A tyrosine on a loop is the most distinctive residue of this site on the DUF5991 domain-containing protein from Methylobacterium. Every structure and outcome here is computed, and none is measured.

Target sequence: MRRSAKAVIGPALMLAAALRGAPAGAAPDGTGDWAGTYAYAADGGRTAGGSAVVVVHTLRLAPASGRPCQLTSSGFQTDTTILCEVTGSAREITVAFRSYGYGRPVNAYGVAVYRPGQPLFRLRRTGRRFETEMLGLGADGARSGALFAKTS

Starting binder: PRIYIDGMNPKDFLVSSDGEFKLDEEQKITLTNIATGETATVTAKAKQDGDTIILTLKPKTERQ

Modelled complex:
């Protein structure tokens, strides 16, 4: 008894091929649609002595400029400027570390906190809101929510 | 939260020093990146805030 191969190009393959050929081709680079300024106030609670632990992250996206992506973090024990890279689409972008504001891979204290190319977070459009997926930025990773909001 | 480090998540680093740890004085400490094992020696001043230690680091771009 011979078992024949069942490699049949059926209706499901034709439907998938039609979807791939028409809508699923190479996506255009729509990352320019994200131009603007976004802010997120990270609330880390309080110290044991009662001081508020709040850091404001401000993301500036200017794709047609010499600094297409800049992340400033300011607040409790924090004052940094990060140059970043944006990849993705008009629906979703990944913001990744490139260097500090003076082009160095280490911060002002000489510490390599991030590696070049390390993903920091993703933003996804959801209606009129933005969902944030934390990656390398922030404490424990994997926190989702409407964190960043467009301010301009 | 027991320790805060300028511009850094304290969960990402091990803080160590040679000899006695001091308060209110500049001292050299070693920060070890837990994920990579990479180290950096920094100048820091430690202040106690209740049960919390706040490390304020000195930028290396300053001339001494």
């Amino acid at each position: 008894m011979r078992r024949s191969a069942k490699a049949v190009i059926g209706p499901a393959l034709m439907l998938a091929a039609a979807l791939r050929g028409a809508p699923a081709g190479a996506a255009p680079d729509g990352t320019g649609d994200w131009a603007g300024t976004y802010a997120y106030a990270a609330d880390g609670g309080r110290t044991a002595g009662g001081s508020a632990v709040v850091v404001v992250h401000t993301l500036r996206l200017a794709p047609a400029s010499g600094r297409p992506c800049q992340l400033t973090s300011s607040g409790f024990q924090t004052d940094t400027t990060i140059l970043c890279e944006v990849t993705g689409s008009a629906r979703e972008i990944t913001v990744a570390f490139r260097s500090y504001g003076y082009g160095r891979p280490v911060n002002a204290y000489g510490v390599a906190v991030y590696r070049p190319g390390q993903p920091l977070f993703r933003l996804r459009r959801t209606g009129r809101r933005f969902e944030t997926e934390m990656l390398g930025l922030g404490a424990d990773g994997a926190r989702s929510g409407a964190l960043f909001a467009k301010t301009s | 939260p027991r320790i805060y480090i300028d511009g850094m998540n304290p969960k990402d680093f091990l803080v160590s020093s040679d000899g006695e740890f001091k308060l209110d004085e500049e001292q050299k400490i070693t920060l070890t990146n837990i994920a990579t094992g990479e180290t950096a020696t920094v100048t820091a001043k430690a202040k106690q805030d209740g049960d919390t230690i706040i490390l304020t680091l000195k930028p290396k771009t300053e001339r001494q």

That tyrosine is the target's Y109. Near it lie hydrophobic V111 and V113, polar Q77, and the stretch from T47 to G49. Each design makes one substitution in the binder and is compared with the baseline, the best design so far.

## Design 1: K60Y

Is K60Y predicted to make the binder less sticky toward the target?

Result: Yes, less sticky. The loop lysine packs against target Y109 and G110 and forms a backbone hydrogen bond with A108. Tyrosine holds no lasting contact, and binder M8 also leaves Y109. The ring may be too bulky for this loop's position.

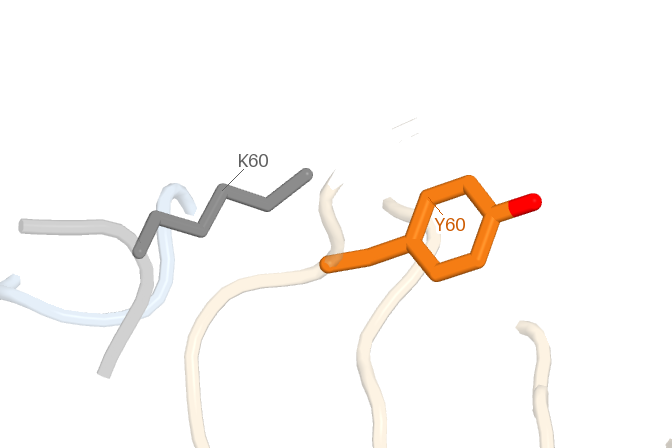
K60Y with the old binder laid onto the new pose, old side chain gray and new orange; target residues, blue in close-ups, are too distant to appear. Throughout, dashed lines are the polar contacts of just the one model drawn; the text follows the consensus of the predictions, so the two can differ.

## Design 2: D49G

Does D49G compromise predicted binding?

Result: Yes, severely. This strand aspartate hydrogen-bonds to target T47 and rests against target G49. The variant cannot be placed reliably, so its contacts are unknown. Glycine removes the carboxylate and may also loosen the strand.

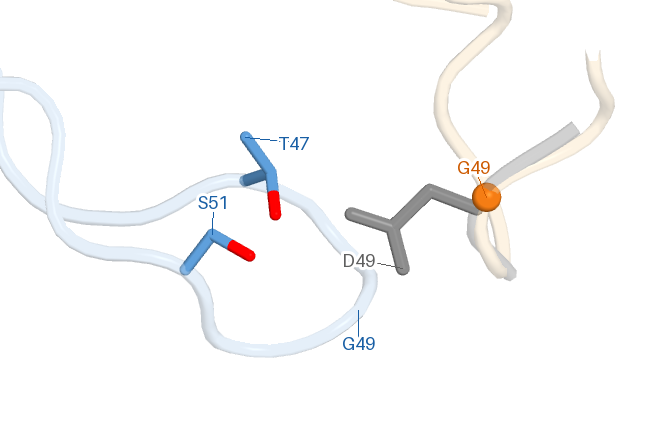
D49G laid onto the earlier pose, with target T47, G49 and S51.

## Design 3: N33M

Does N33M bring about stronger modelled binding than the baseline's?

Result: No, it weakens. The strand asparagine only grazes target A112 and V113. Methionine packs against V113, and binder N9 gains contact with G138, so the contacts leave the decline unexplained.

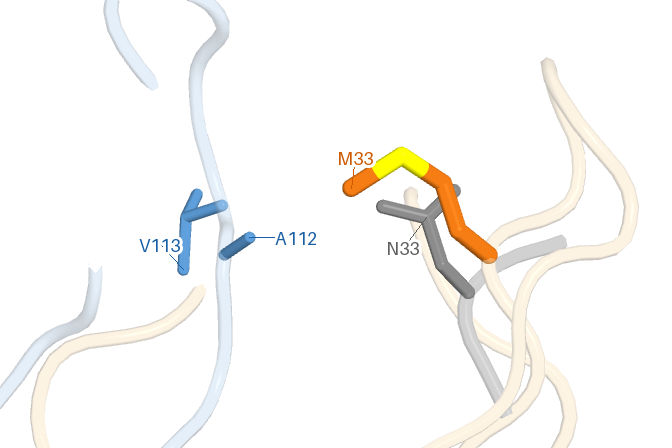
N33M beside target A112 and V113.

## Design 4: L57Y

With L57Y, is the binder expected to become less sticky?

Result: Yes, much less. The strand leucine lies against target Y109, whereas the variant has no dependable pose. A large, hydroxyl-tipped ring probably fits poorly in leucine's place.

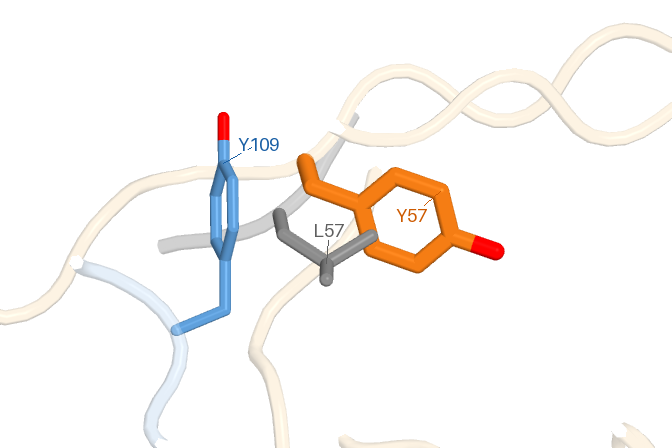
L57Y beside target Y109.

## Design 5: F13N

Is computed binding compromised by F13N?

Result: Yes, heavily. From its strand, phenylalanine covers target V111 and V113. With asparagine, the binder's placement becomes uncertain. A small polar amide is likely a poor partner for two valines.

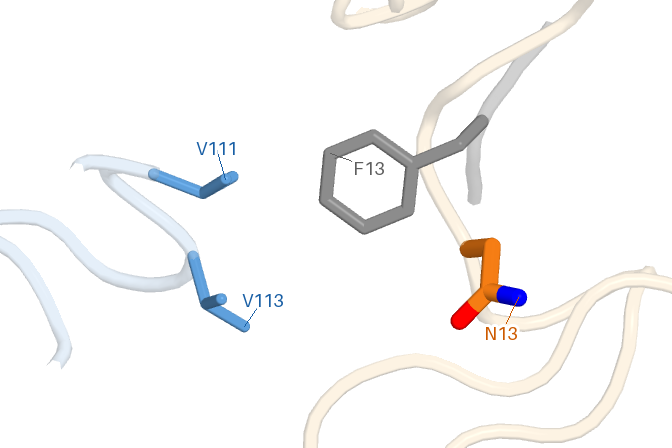
F13N laid onto the earlier pose, with target V111 and V113.

## Design 6: P59Y

Does P59Y strengthen predicted binding?

Result: No, it weakens greatly. This loop proline sits against target Y109, and no reliable pose emerges for the variant. Proline's compact ring may both fit the tyrosine and hold the loop in shape.

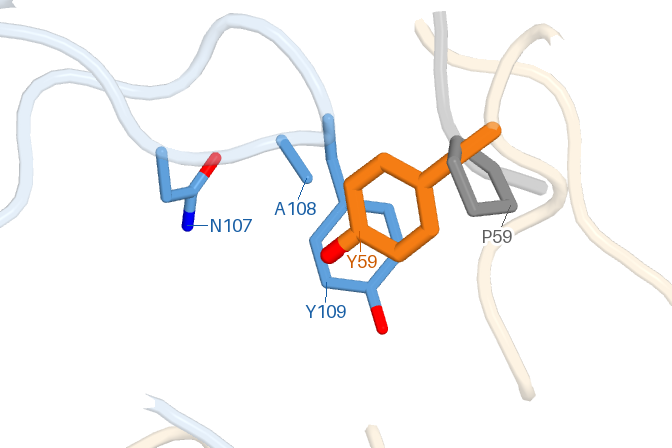
P59Y laid onto the earlier pose, with target N107, A108 and Y109.

## Design 7: E38W

Does E38W leave the binder less sticky in the model?

Result: Yes, less sticky. The strand glutamate just brushes target A112, while tryptophan packs against it. Binder Y4 gains contact with Q77, but M8 loses Y109. The large ring may shift the interface unhelpfully.

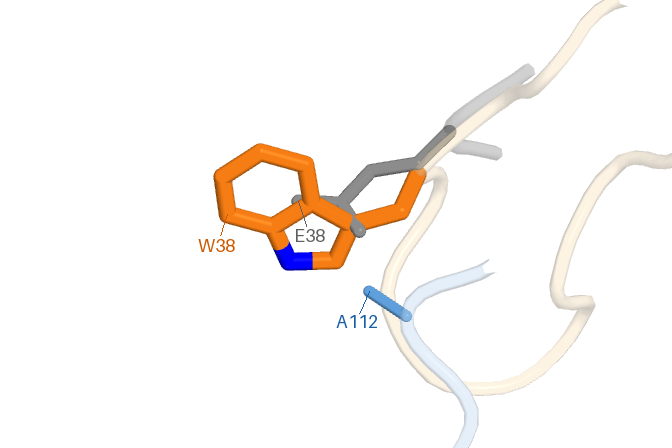
E38W beside target A112.

## Design 8: L57F

Is L57F expected to compromise binding?

Result: Yes, though less than tyrosine does. Phenylalanine keeps leucine's contact with target Y109, and binder I5 gains one with Q77. Since both aromatics fall short, the likely problem is shape.

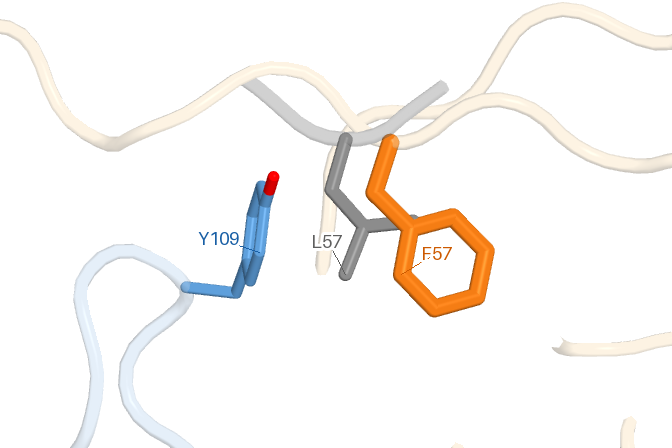
L57F beside target Y109.

## Design 9: D6S

Does D6S give stronger computed binding?

Result: Yes, stronger binding is predicted, and S6 joins the baseline. The loop aspartate hydrogen-bonds to target Q77 and Y109 and packs against Y109. Serine keeps only the packing here, so contacts do not explain the gain. A small, neutral side chain may be easier to bury.

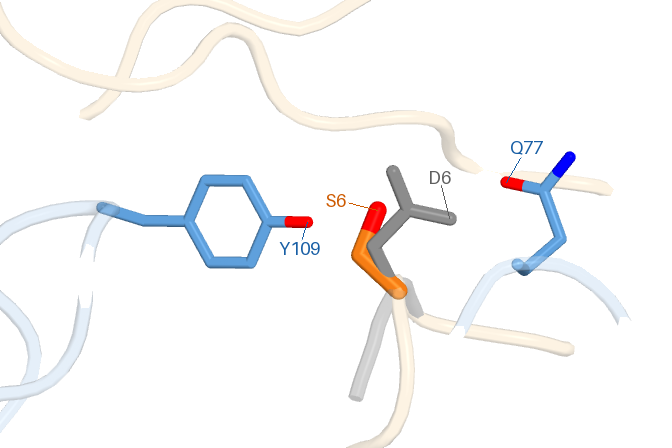
D6S with the old binder laid onto the new pose, beside target Q77 and Y109.

## Design 10: Q64L

Does predicted stickiness fall with Q64L?

Result: No, it is about equal, and Q64 stays. The terminal glutamine skims target Y102 and A108. Leucine packs against Y102, but this peripheral contact seems to add little.

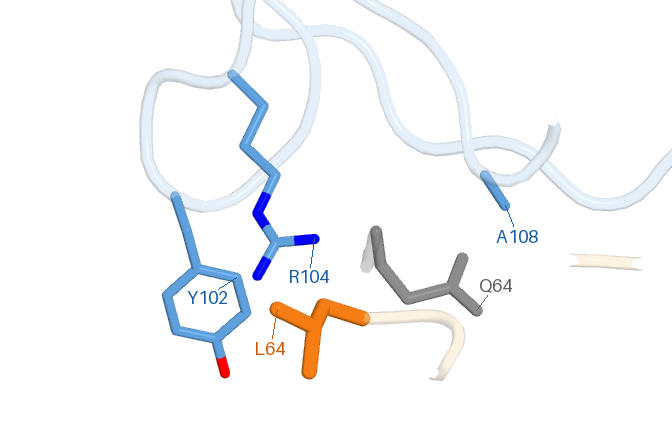
Q64L with target Y102, R104 and A108.

## Design 11: D49I

Does D49I compromise modelled binding?

Result: Yes, it does. In this baseline, aspartate hydrogen-bonds to target T47 and the backbone of target G49, and packs against A48. Isoleucine keeps only the packing, and binder I54 loses Q77. Together with the glycine variant, this suggests that the polar bonds matter.

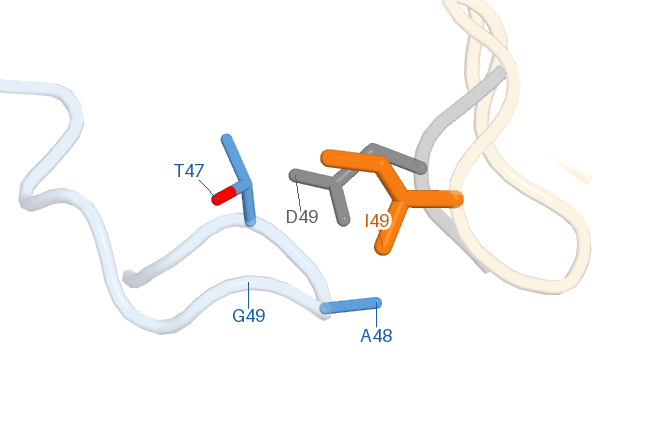
D49I with target T47, A48 and G49.

## Design 12: V15I

Is V15I predicted to bind more strongly than the baseline?

Result: No, it roughly matches the baseline and is not kept. Neither side chain makes persistent target contact from this strand position, so the extra carbon has little to act on.

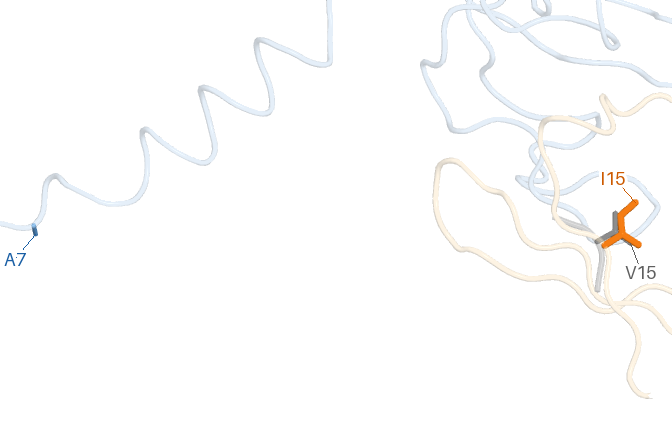
V15I with target A7.

## Design 13: G7D

With G7D, is the binder computed to be less sticky?

Result: No, it is far stickier, and D7 joins S6 in the baseline. The loop glycine offers only a backbone hydrogen bond with target Q77. Aspartate keeps it, adds hydrogen bonds to T80, Y109 and the D79 backbone, and packs against Y109. The carboxylate appears to bridge two target segments, outweighing binder M8's lost contact with Y109.

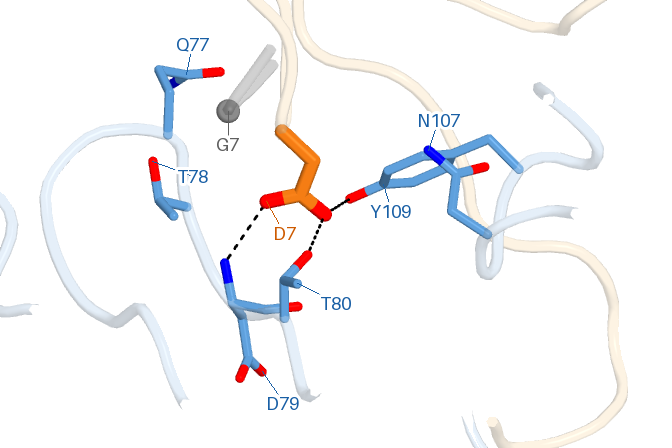
G7D with target Q77, T78, D79, T80, N107 and Y109.

## Design 14: K60I

Does K60I compromise binding in the prediction?

Result: No, it is essentially intact, though K60 stays. Like lysine, isoleucine packs against target Y109 and keeps the backbone bond with A108. Those contacts, which tyrosine loses, seem to matter more than the charge.

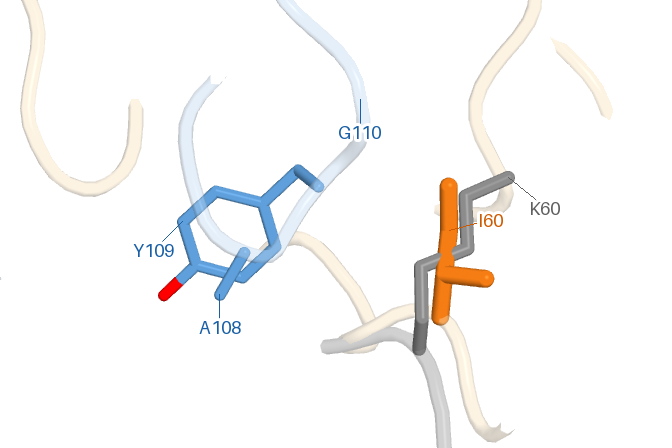
K60I with target A108, Y109 and G110.

## Design 15: I34Y

Does I34Y bring about stronger predicted binding?

Result: No, it is about level, and the baseline stands. Neither isoleucine nor tyrosine engages the target consistently from this loop.

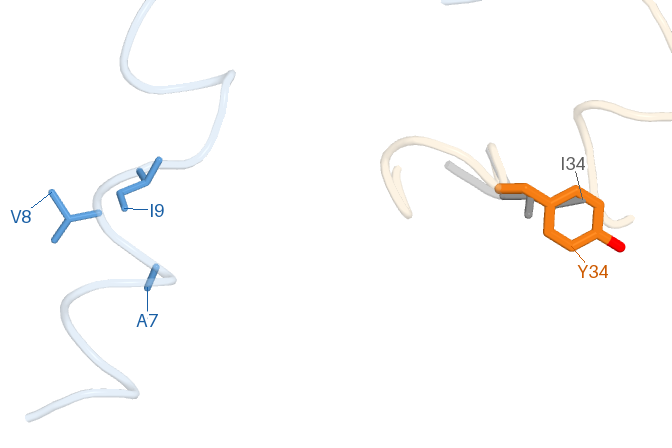
I34Y with target A7, V8 and I9.

## Design 16: L57I

Is the L57I variant modelled as less sticky?

Result: Yes, far less. Both isomers pack against target Y109, so the contacts alone cannot explain the drop. Isoleucine branches closer to the backbone, and its result, alongside those of both aromatics, suggests a need for leucine's particular shape.

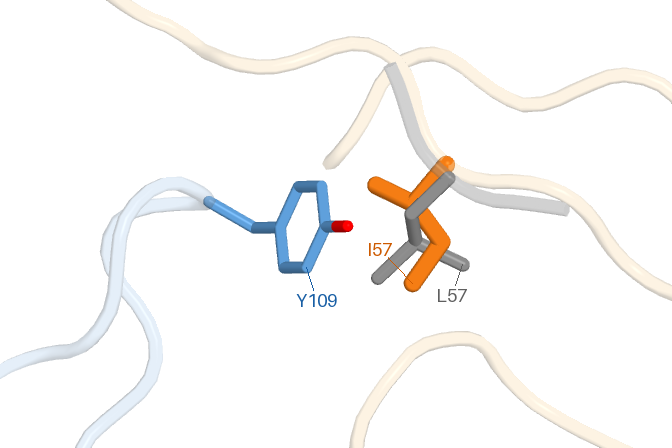
L57I beside target Y109.

## Design 17: R2H

Is R2H predicted to compromise binding?

Result: No, it is much the same, and R2 stays. The strand arginine makes glancing contact with target G44 and R46, while histidine holds none. Binder E38 also loses a salt bridge with target R115, apparently at little cost.

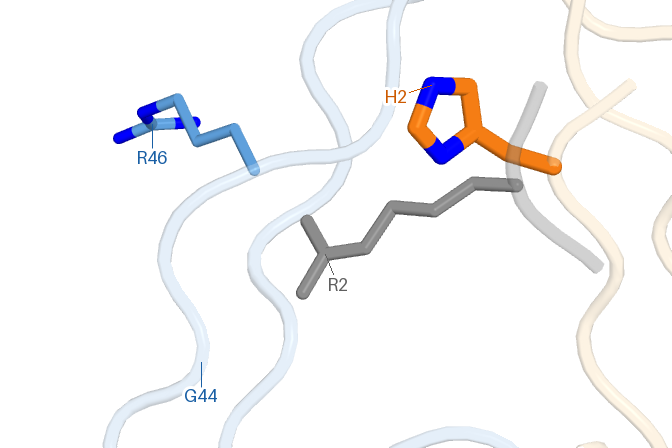
R2H with target G44 and R46.

## Design 18: T52D

Does T52D lead to stronger computed binding?

Result: Yes, it does, and D52 enters the baseline. In the preceding baseline, this strand threonine scarcely reaches target A48. Aspartate packs against A48 and hydrogen-bonds to its backbone. That probably outweighs binder D49's lost bond to the backbone of target G49.

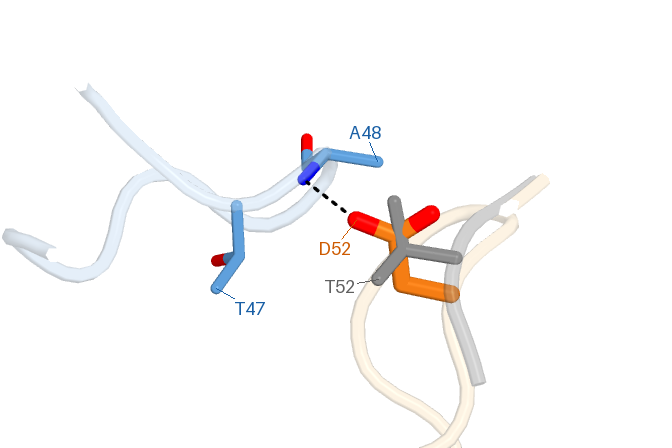
T52D with target T47 and A48.

## Design 19: A40G

Does A40G make the binder less sticky in the prediction?

Result: Yes, less sticky, so A40 stays. The strand alanine's methyl group rests against target V111, and glycine loses that contact. Added flexibility in the strand may also contribute.

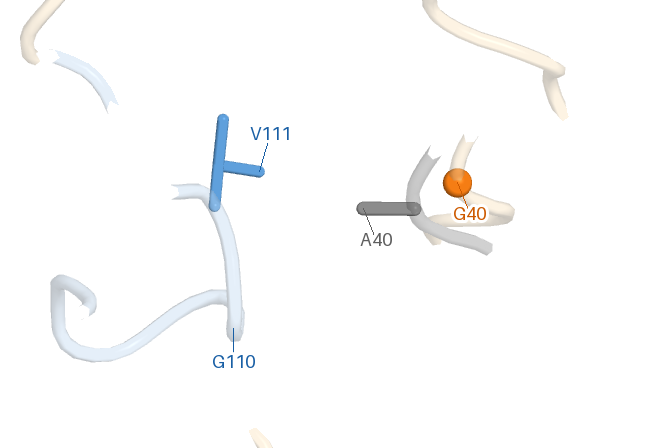
A40G with target G110 and V111.

## What the target wants

The best design is design 18, which carries D6S, G7D and T52D. It is predicted to bind far better than the starting binder, with a confidently modelled interface.

Final binder: PRIYISDMNPKDFLVSSDGEFKLDEEQKITLTNIATGETATVTAKAKQDGDDIILTLKPKTERQ

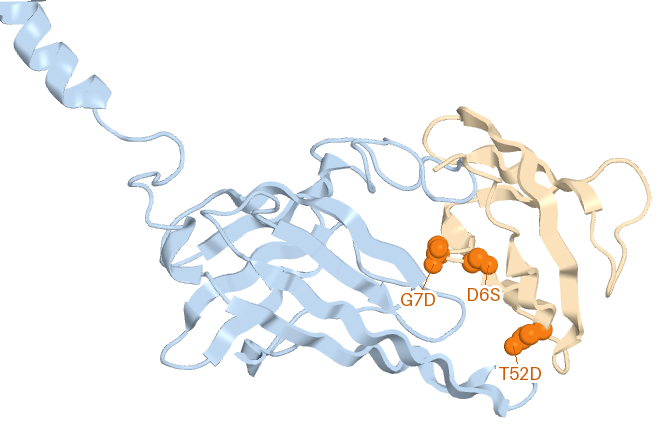
The final complex, target pale blue and binder pale orange, with side chains that differ from the start as orange spheres.

Around target Y109, the predictions favor closely fitted side chains: leucine at binder position 57, proline at 59, and lysine or isoleucine at 60, where the backbone bonds to target A108. Target V111 and V113 call for hydrophobic cover, supplied by binder F13 and M8, with A40 against V111. Binder Y4 packs against target T47, V53 and F76, though no design tests it.

The favored polar groups are precisely placed. Serine at binder position 6 hydrogen-bonds to target Q77 in the final model, while aspartate at 7 bonds to the backbones of Q77 and D79. Aspartates at binder positions 49 and 52 engage target T47 and the A48 backbone, respectively.

The predictions argue against aromatics or isoleucine at binder position 57, tyrosine at 59 or 60, and stripping away the side chain chemistry of F13, A40 or D49. Extra hydrophobic bulk at the margins, as at binder positions 33, 38 and 64, brings no predicted gain even when it adds contact.